Scientist: The target is the bacterial UPF0235 protein DRG58_00205, or possibly one domain of it: MSFFQPSPTGYLLKLKIVPGASQTQVAEVYGDQLKIRVAAPPQRGAANEALLAFLAQRLGISKSGLRLKSGGRDRAKVVEVLDSSPELAARLQALAPKDGK

The starting nanobody, numbered sequentially rather than by an antibody scheme, is: DVQLVESGGGSVQAGGSLRLSCAASGKLSSNWPYGWFRQAPGKEREGVAAGSELFDVEYYADSVKGRFTVSLDNAENTVYLQMNSLKPEDTALYYCAANKGYRGGLLRPSAYDYWGQGTQVTVSS

Predicted complex (target, then binder):
């Protein structure tokens, strides 16, 4: 199961957010979603900001290359990555824990 | 390497249909994304329809959704574009494109390394 797939302009990431963590980190792959523990205040906007910042850092891209496509207030989220390079595909694969592919 | 050759272009009245074919000289892998692009005179090349068998996805430009269908026939090593309800604004040189391995941005020309020479489609009003 892959948590990301190609899109017309880049990639789509299927995510599940676990709020209330002490630090933001990848938890596991479950089905076609990547679970991410997010450290942010309880307001939904804070979790979205923390999530996008975390992804930008882990993928080595600017936050302007990420767009929340759906799930603004839901824990199940779809994020678009506006980059089509083959190097990004490798970084996306590397997000998953080694055992949870 | 892979060579792509488009065929099936021609002239048709508005409302008509055409089916474009793109024969590959080398074996296309199910991992390879494939797409159709078009370029009208004085305009930039734009993505029309693209797919990935590996991910079981197909994407279309908004201007052609519901009218065009892209498909891959692995047995014939051929990519198709079925174009229905054609309009004069569909007039363009149509290109087939493909690439090795995983690649996002399926409607972006920059995502593809292999290109055909194009086949002309002309739709008269």
């Amino acid at each position: 199961m892959s948590f990301f797939q190609p899109s017309p302009t880049g990639y789509l990431l299927k995510l599940k957010i676990v709020p209330g963590a002490s630090q933001t980190q990848v938890a596991e792959v479950y089905g076609d979603q990547l679970k991410i523990r997010v450290a942010a205040p309880p307001q939904r906007g804070a979790a979205n900001e923390a999530l996008l910042a975390f992804l930008a850092q882990r993928l080595g891209i600017s936050k302007s290359g990420l767009r929340l496509k759906s799930g603004g207030r839901d824990r199940a989220k779809v994020v678009e990555v506006l980059d089509s390079s083959p190097e990004l595909a490798a970084r996306l694969q590397a997000l998953a824990p080694k055992d949870g592919k | 390497d892979v060579q792509l050759v488009e065929s099936g272009g021609g002239s048709v009245q508005a409302g008509g249909s055409l089916r474009l074919s793109c024969a590959a000289s080398g074996k296309l892998s199910s991992n390879w994304p494939y797409g159709w692009f078009r370029q009208a005179p004085g305009k930039e090349r734009e993505g029309v329809a693209a797919g990935s068998e590996l991910f079981d996805v197909e994407y279309y430009a908004d201007s052609v959704k519901g009218r065009f269908t892209v498909s891959l026939d692995n047995a014939e090593n051929t990519v198709y574009l079925q174009m229905n309800s054609l309009k004069p604004e569909d007039t363009a040189l149509y290109y087939c494109a493909a690439n090795k391995g995983y690649r996002g941005g399926l409607l972006r020309p920059s995502a593809y390394d292999y290109w055909g020479q194009g086949t002309q489609v002309t739709v008269s009003s």

Where is the site?

Colleague: It spans the target's F4 to Y11, a stretch of strand and loop, plus S84 to Q93, where a loop enters a helix. The binder approaches with CDR2 and CDR3. All structures and effects on binding here are computed, not measured.

Scientist: Would Y59R+R108T likely compromise the binder's hold?

Colleague: Yes, severely: no reliable pose is predicted. The binder's Y59 lies against target P6, S7 and P8 and hydrogen-bonds to P6's backbone, while its R108 rests on T9. Flexible arginine may replace that flat ring poorly, but either replacement could be responsible.

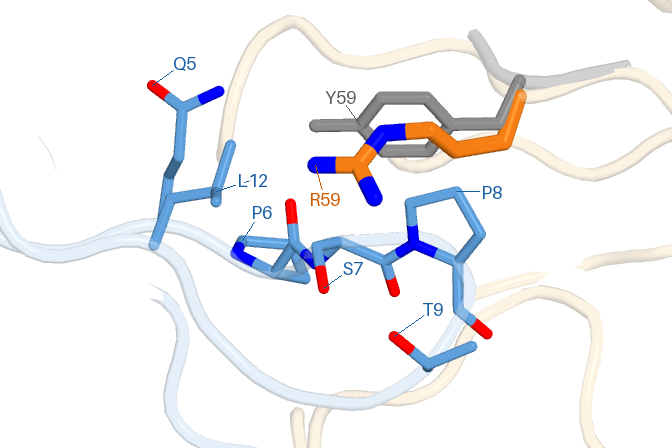
Y59R laid onto the earlier pose near target Q5 to T9, with the old side chain gray, the new orange and target residues blue. These views use one predicted model apiece and draw its polar contacts as dashes; only those that persist from model to model count as bonds in the text.

Scientist: Is L107F, in CDR3, an improvement over the current lead?

Colleague: No, it's predicted to be on par. Both residues touch target P8 and share a backbone hydrogen bond with it, which needs no particular side chain. The binder gains an L106 contact with S7 but loses R108's with T9.

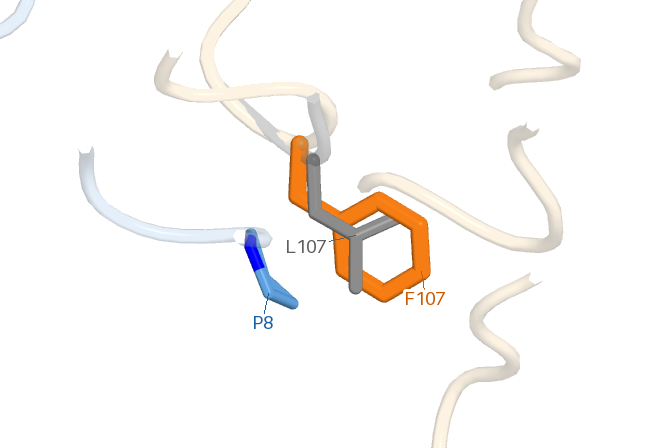
L107F beside target P8.

Scientist: Say whether L106V raises binding.

Colleague: It lowers predicted binding. Valine keeps the backbone hydrogen bonds to target S7 and P8, but loses leucine's contact with P6, presumably because it is shorter.

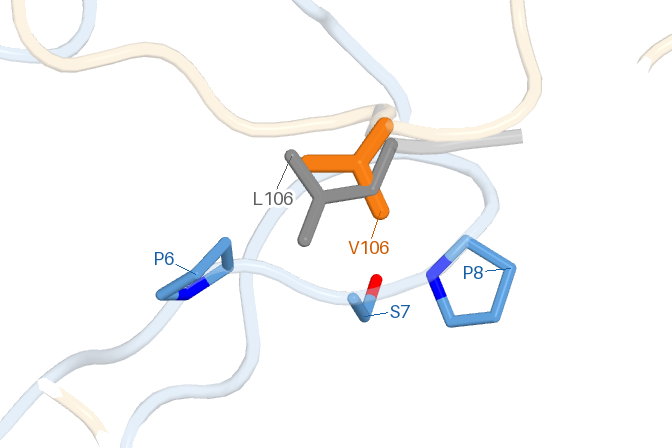
L106V beside target P6, S7 and P8.

Scientist: Would the binder bind better or worse after L106I?

Colleague: Worse, by prediction. Isoleucine keeps both the target P6 contact and the backbone bonds, so contacts don't explain it. Like valine, it branches next to the backbone, which may suit this loop poorly.

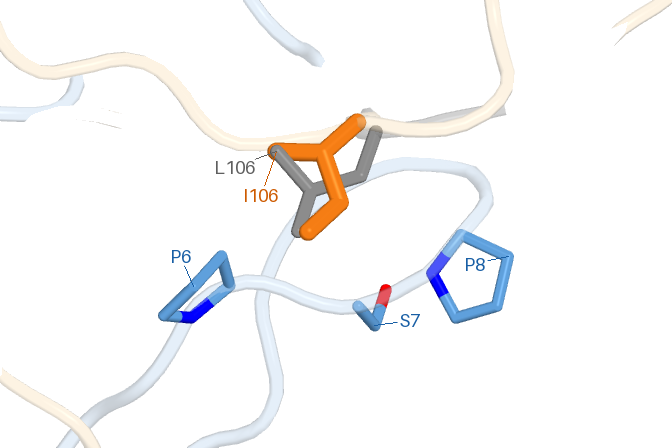
L106I beside target P6, S7 and P8.

Scientist: What consequence does G104S+G105R+L107D have?

Colleague: Predicted binding becomes far weaker, with no dependable pose. In the current lead, G104's backbone bonds to target Y11, G105's to S7 and G10, and L107's to P8. Added side chains may crowd this close approach, and aspartate puts a charge by proline, but these effects can't be separated.

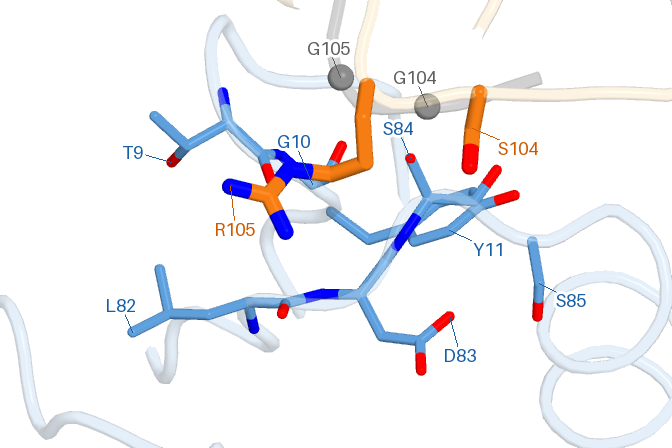
G104S and G105R laid onto the earlier pose near target T9 to Y11 and L82 to S85.

Scientist: Does R108F give better affinity than the current lead has?

Colleague: No, poorer predicted affinity. Phenylalanine touches target T9 just as arginine does, so the cause is unclear; perhaps a rigid ring fits less comfortably.

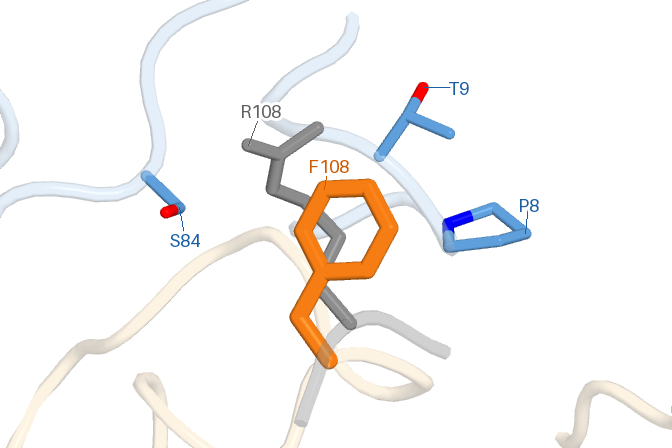
R108F near target P8, T9 and S84.

Scientist: Would G104M likely compromise the hold?

Colleague: Yes, badly; the predicted pose becomes uncertain. Here the glycine replacement acts alone, suggesting that its backbone bond to target Y11 needs either the space or the unusual backbone angles glycine allows.

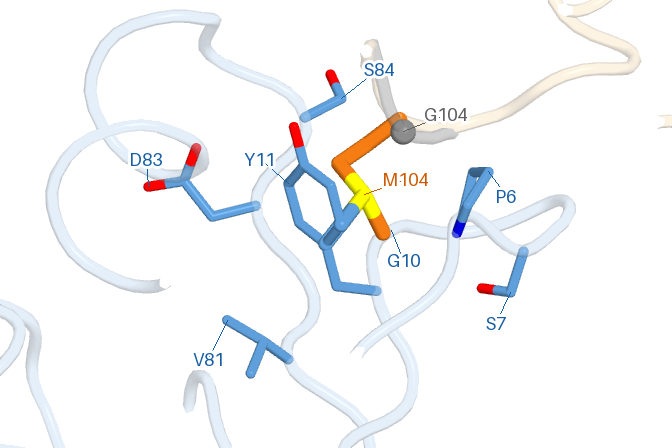
G104M near target S7, G10, Y11 and S84.

Scientist: Is A111S an improvement?

Colleague: Yes, a predicted improvement, and it becomes the current lead. This CDR3 alanine has no steady target contact, whereas serine grazes S84. Its hydroxyl can hydrogen-bond to that target serine, plausibly explaining the gain.

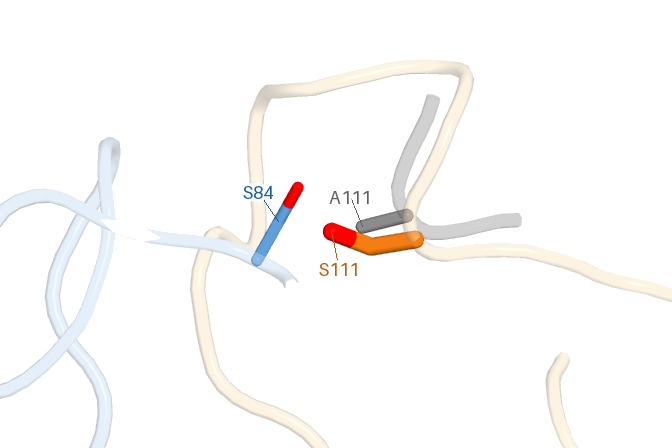
A111S beside target S84.

Scientist: Say whether E53I+E58K+Y102I raises binding.

Colleague: It does in the prediction, and all three carry forward. Binder positions 53 and 58, in CDR2, make no steady target contact before or after. Y102 lies against target F4, P6, Y11 and A89, while isoleucine only brushes F4, Y11, A89 and Q93. Meanwhile the binder's R108 gains hydrogen bonds to the T9 and L82 backbones. CDR3 may settle differently, but no single replacement can take credit.

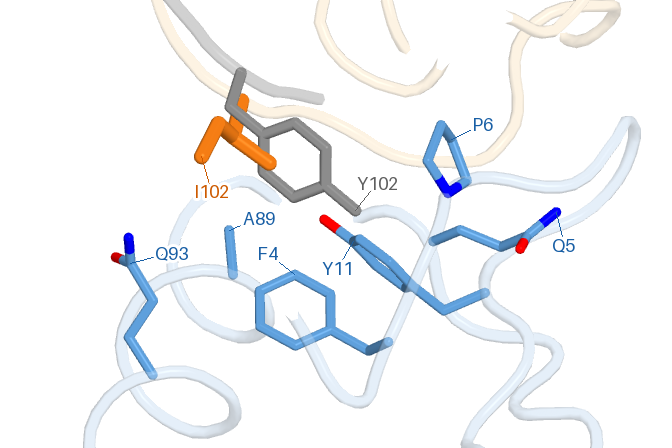
Y102I among target F4, P6, Y11, A89 and Q93.

Scientist: On this new lead, would binding be better or worse after L107F?

Colleague: Neither, it should be similar, so leucine stays. The contact and backbone bond with target P8 persist. The binder's L106 gains contact with S7, while R103 loses its bond to S84's backbone and R108 no longer rests against T9.

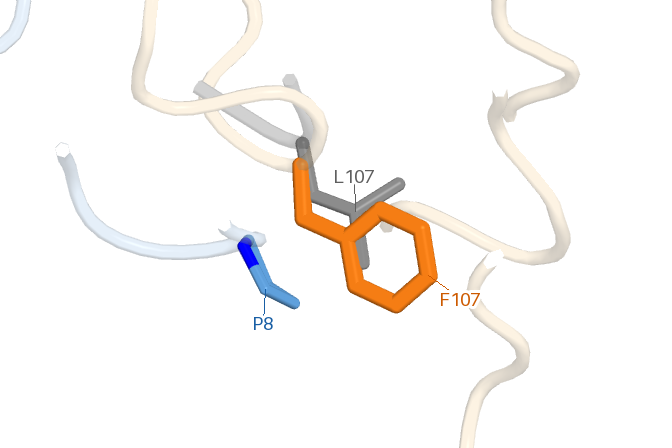
L107F next to target P8.

Scientist: What consequence does G104S+L106N+S111G have?

Colleague: Binding is expected to become much weaker, and no pose is trustworthy. This alters the glycine bonded to target Y11, puts a polar group where leucine meets P6, and removes the hydroxyl bonded to S84. Any could contribute.

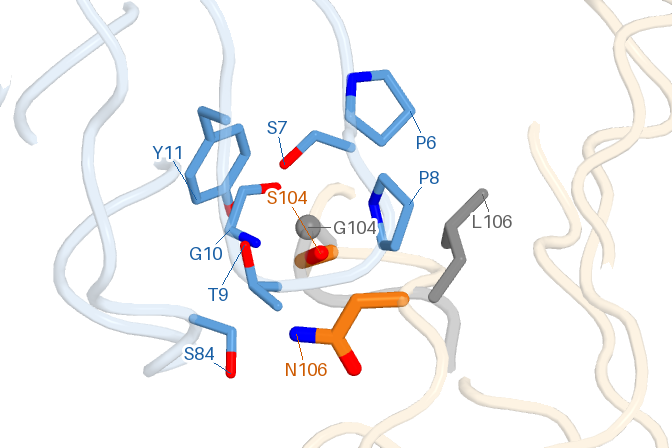
G104S and L106N laid onto the earlier pose near target P6 to Y11 and S84.

Scientist: Does D56G+R108L give better affinity?

Colleague: Yes, better predicted affinity, making this the current lead. Leucine keeps the contact with target T9 but gives up arginine's bonds to the T9 and L82 backbones, so those seem dispensable. Position 56 has no steady target contact either way. Leucine may suit threonine's methyl group better than phenylalanine does, or glycine may relax CDR2; the pair leaves that open.

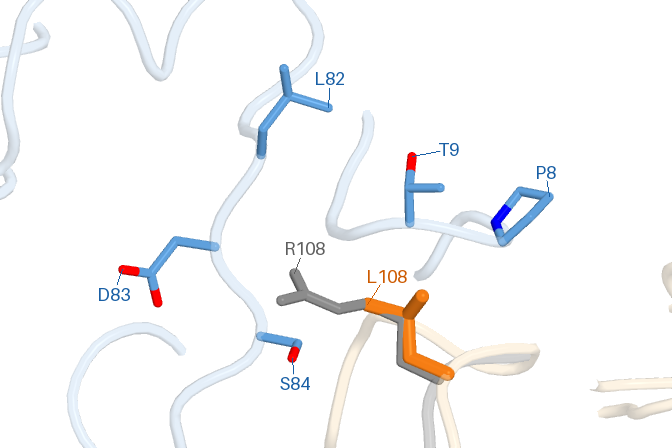
R108L near target P8, T9, L82 and S84.

Scientist: Would V57N+G104F likely compromise the hold?

Colleague: Yes, greatly, with no credible pose predicted. The binder's V57 only skims target Q5 and P6. Given G104M, I suspect the ring replacing the glycine bonded to Y11, though V57N isn't tested alone.

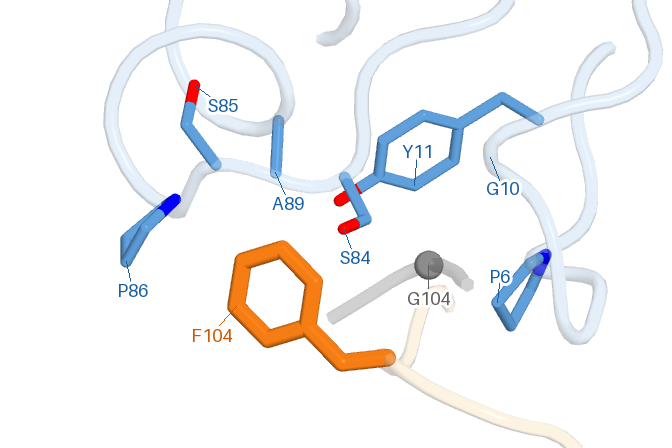
G104F near target G10, Y11, S84 and P86.

Scientist: Is L106N alone an improvement?

Colleague: No, it's a large predicted step backward. Asparagine touches target P8 but loses the P6 contact and both backbone bonds, to S7 and P8. Leucine's nonpolar shape probably helps hold the backbone where those bonds can form.

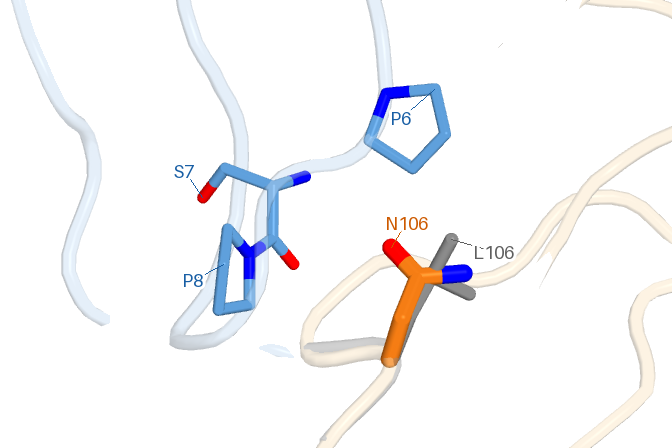
L106N beside target P6, S7 and P8.

Scientist: Say whether R103E+L106F+S111G raises binding.

Colleague: It lowers predicted binding sharply, leaving the pose unresolved. The binder's R103 bonds to target S84's backbone and lies along S85 and P86; glutamate is shorter and can't donate that kind of side-chain bond. Phenylalanine adds bulk by P6, and glycine removes S111's bond to S84. The blame can't be divided.

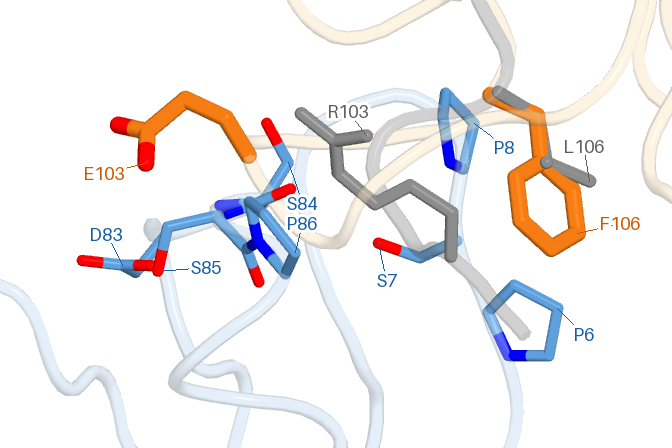
R103E and L106F laid onto the earlier pose near target P6 to P8 and D83 to P86.

Scientist: Would the binder bind better or worse after S29T?

Colleague: Neither; predicted binding is similar, so serine stays. Neither residue at this CDR1 position steadily touches the target.

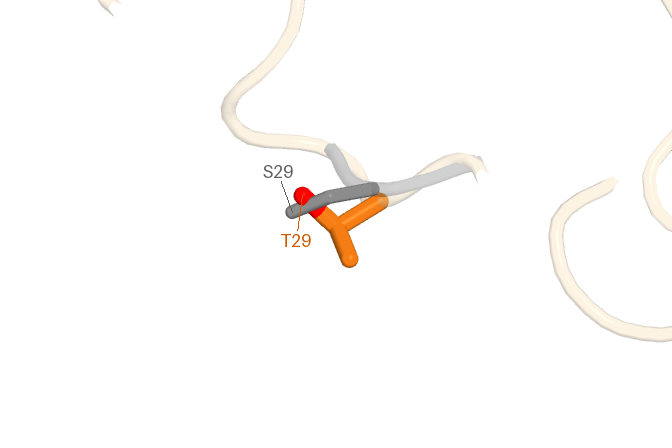
S29T, with no target residue close enough to be drawn.

Scientist: Which design is best overall?

Colleague: The candidate carrying E53I+D56G+E58K+Y102I+R108L+A111S, which has a confident modelled interface and is predicted to bind far better than the start: DVQLVESGGGSVQAGGSLRLSCAASGKLSSNWPYGWFRQAPGKEREGVAAGSILFGVKYYADSVKGRFTVSLDNAENTVYLQMNSLKPEDTALYYCAANKGIRGGLLLPSSYDYWGQGTQVTVSS

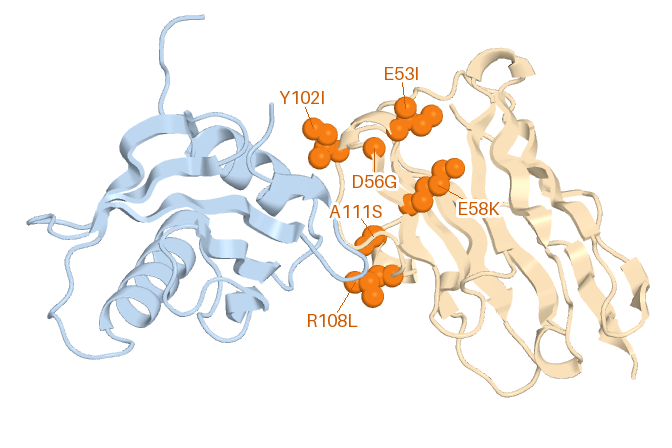
The final complex, target pale blue and binder pale orange, with side chains that differ from the start as orange spheres.

Scientist: So what does this target want from a binder?

Colleague: The predictions favor a CDR3 whose backbone, from G104 to L107, hydrogen-bonds along the target's S7 to Y11. Keep glycine at 104, probably also at 105, and leucine at 106 against P6. Position 107 accepts leucine or phenylalanine against P8.

Around that core, they favor a small hydroxyl at 111 for target S84. The best design also has R103 along S84 to P86, leucine at 108 on T9, and the CDR2 rings F55 and Y59 covering F4 to P8. It sheds three acidic CDR2 residues too, though none of these features is tested alone.

The predictions argue against bulk at 104, valine, isoleucine or polar asparagine at 106, and phenylalanine at 108.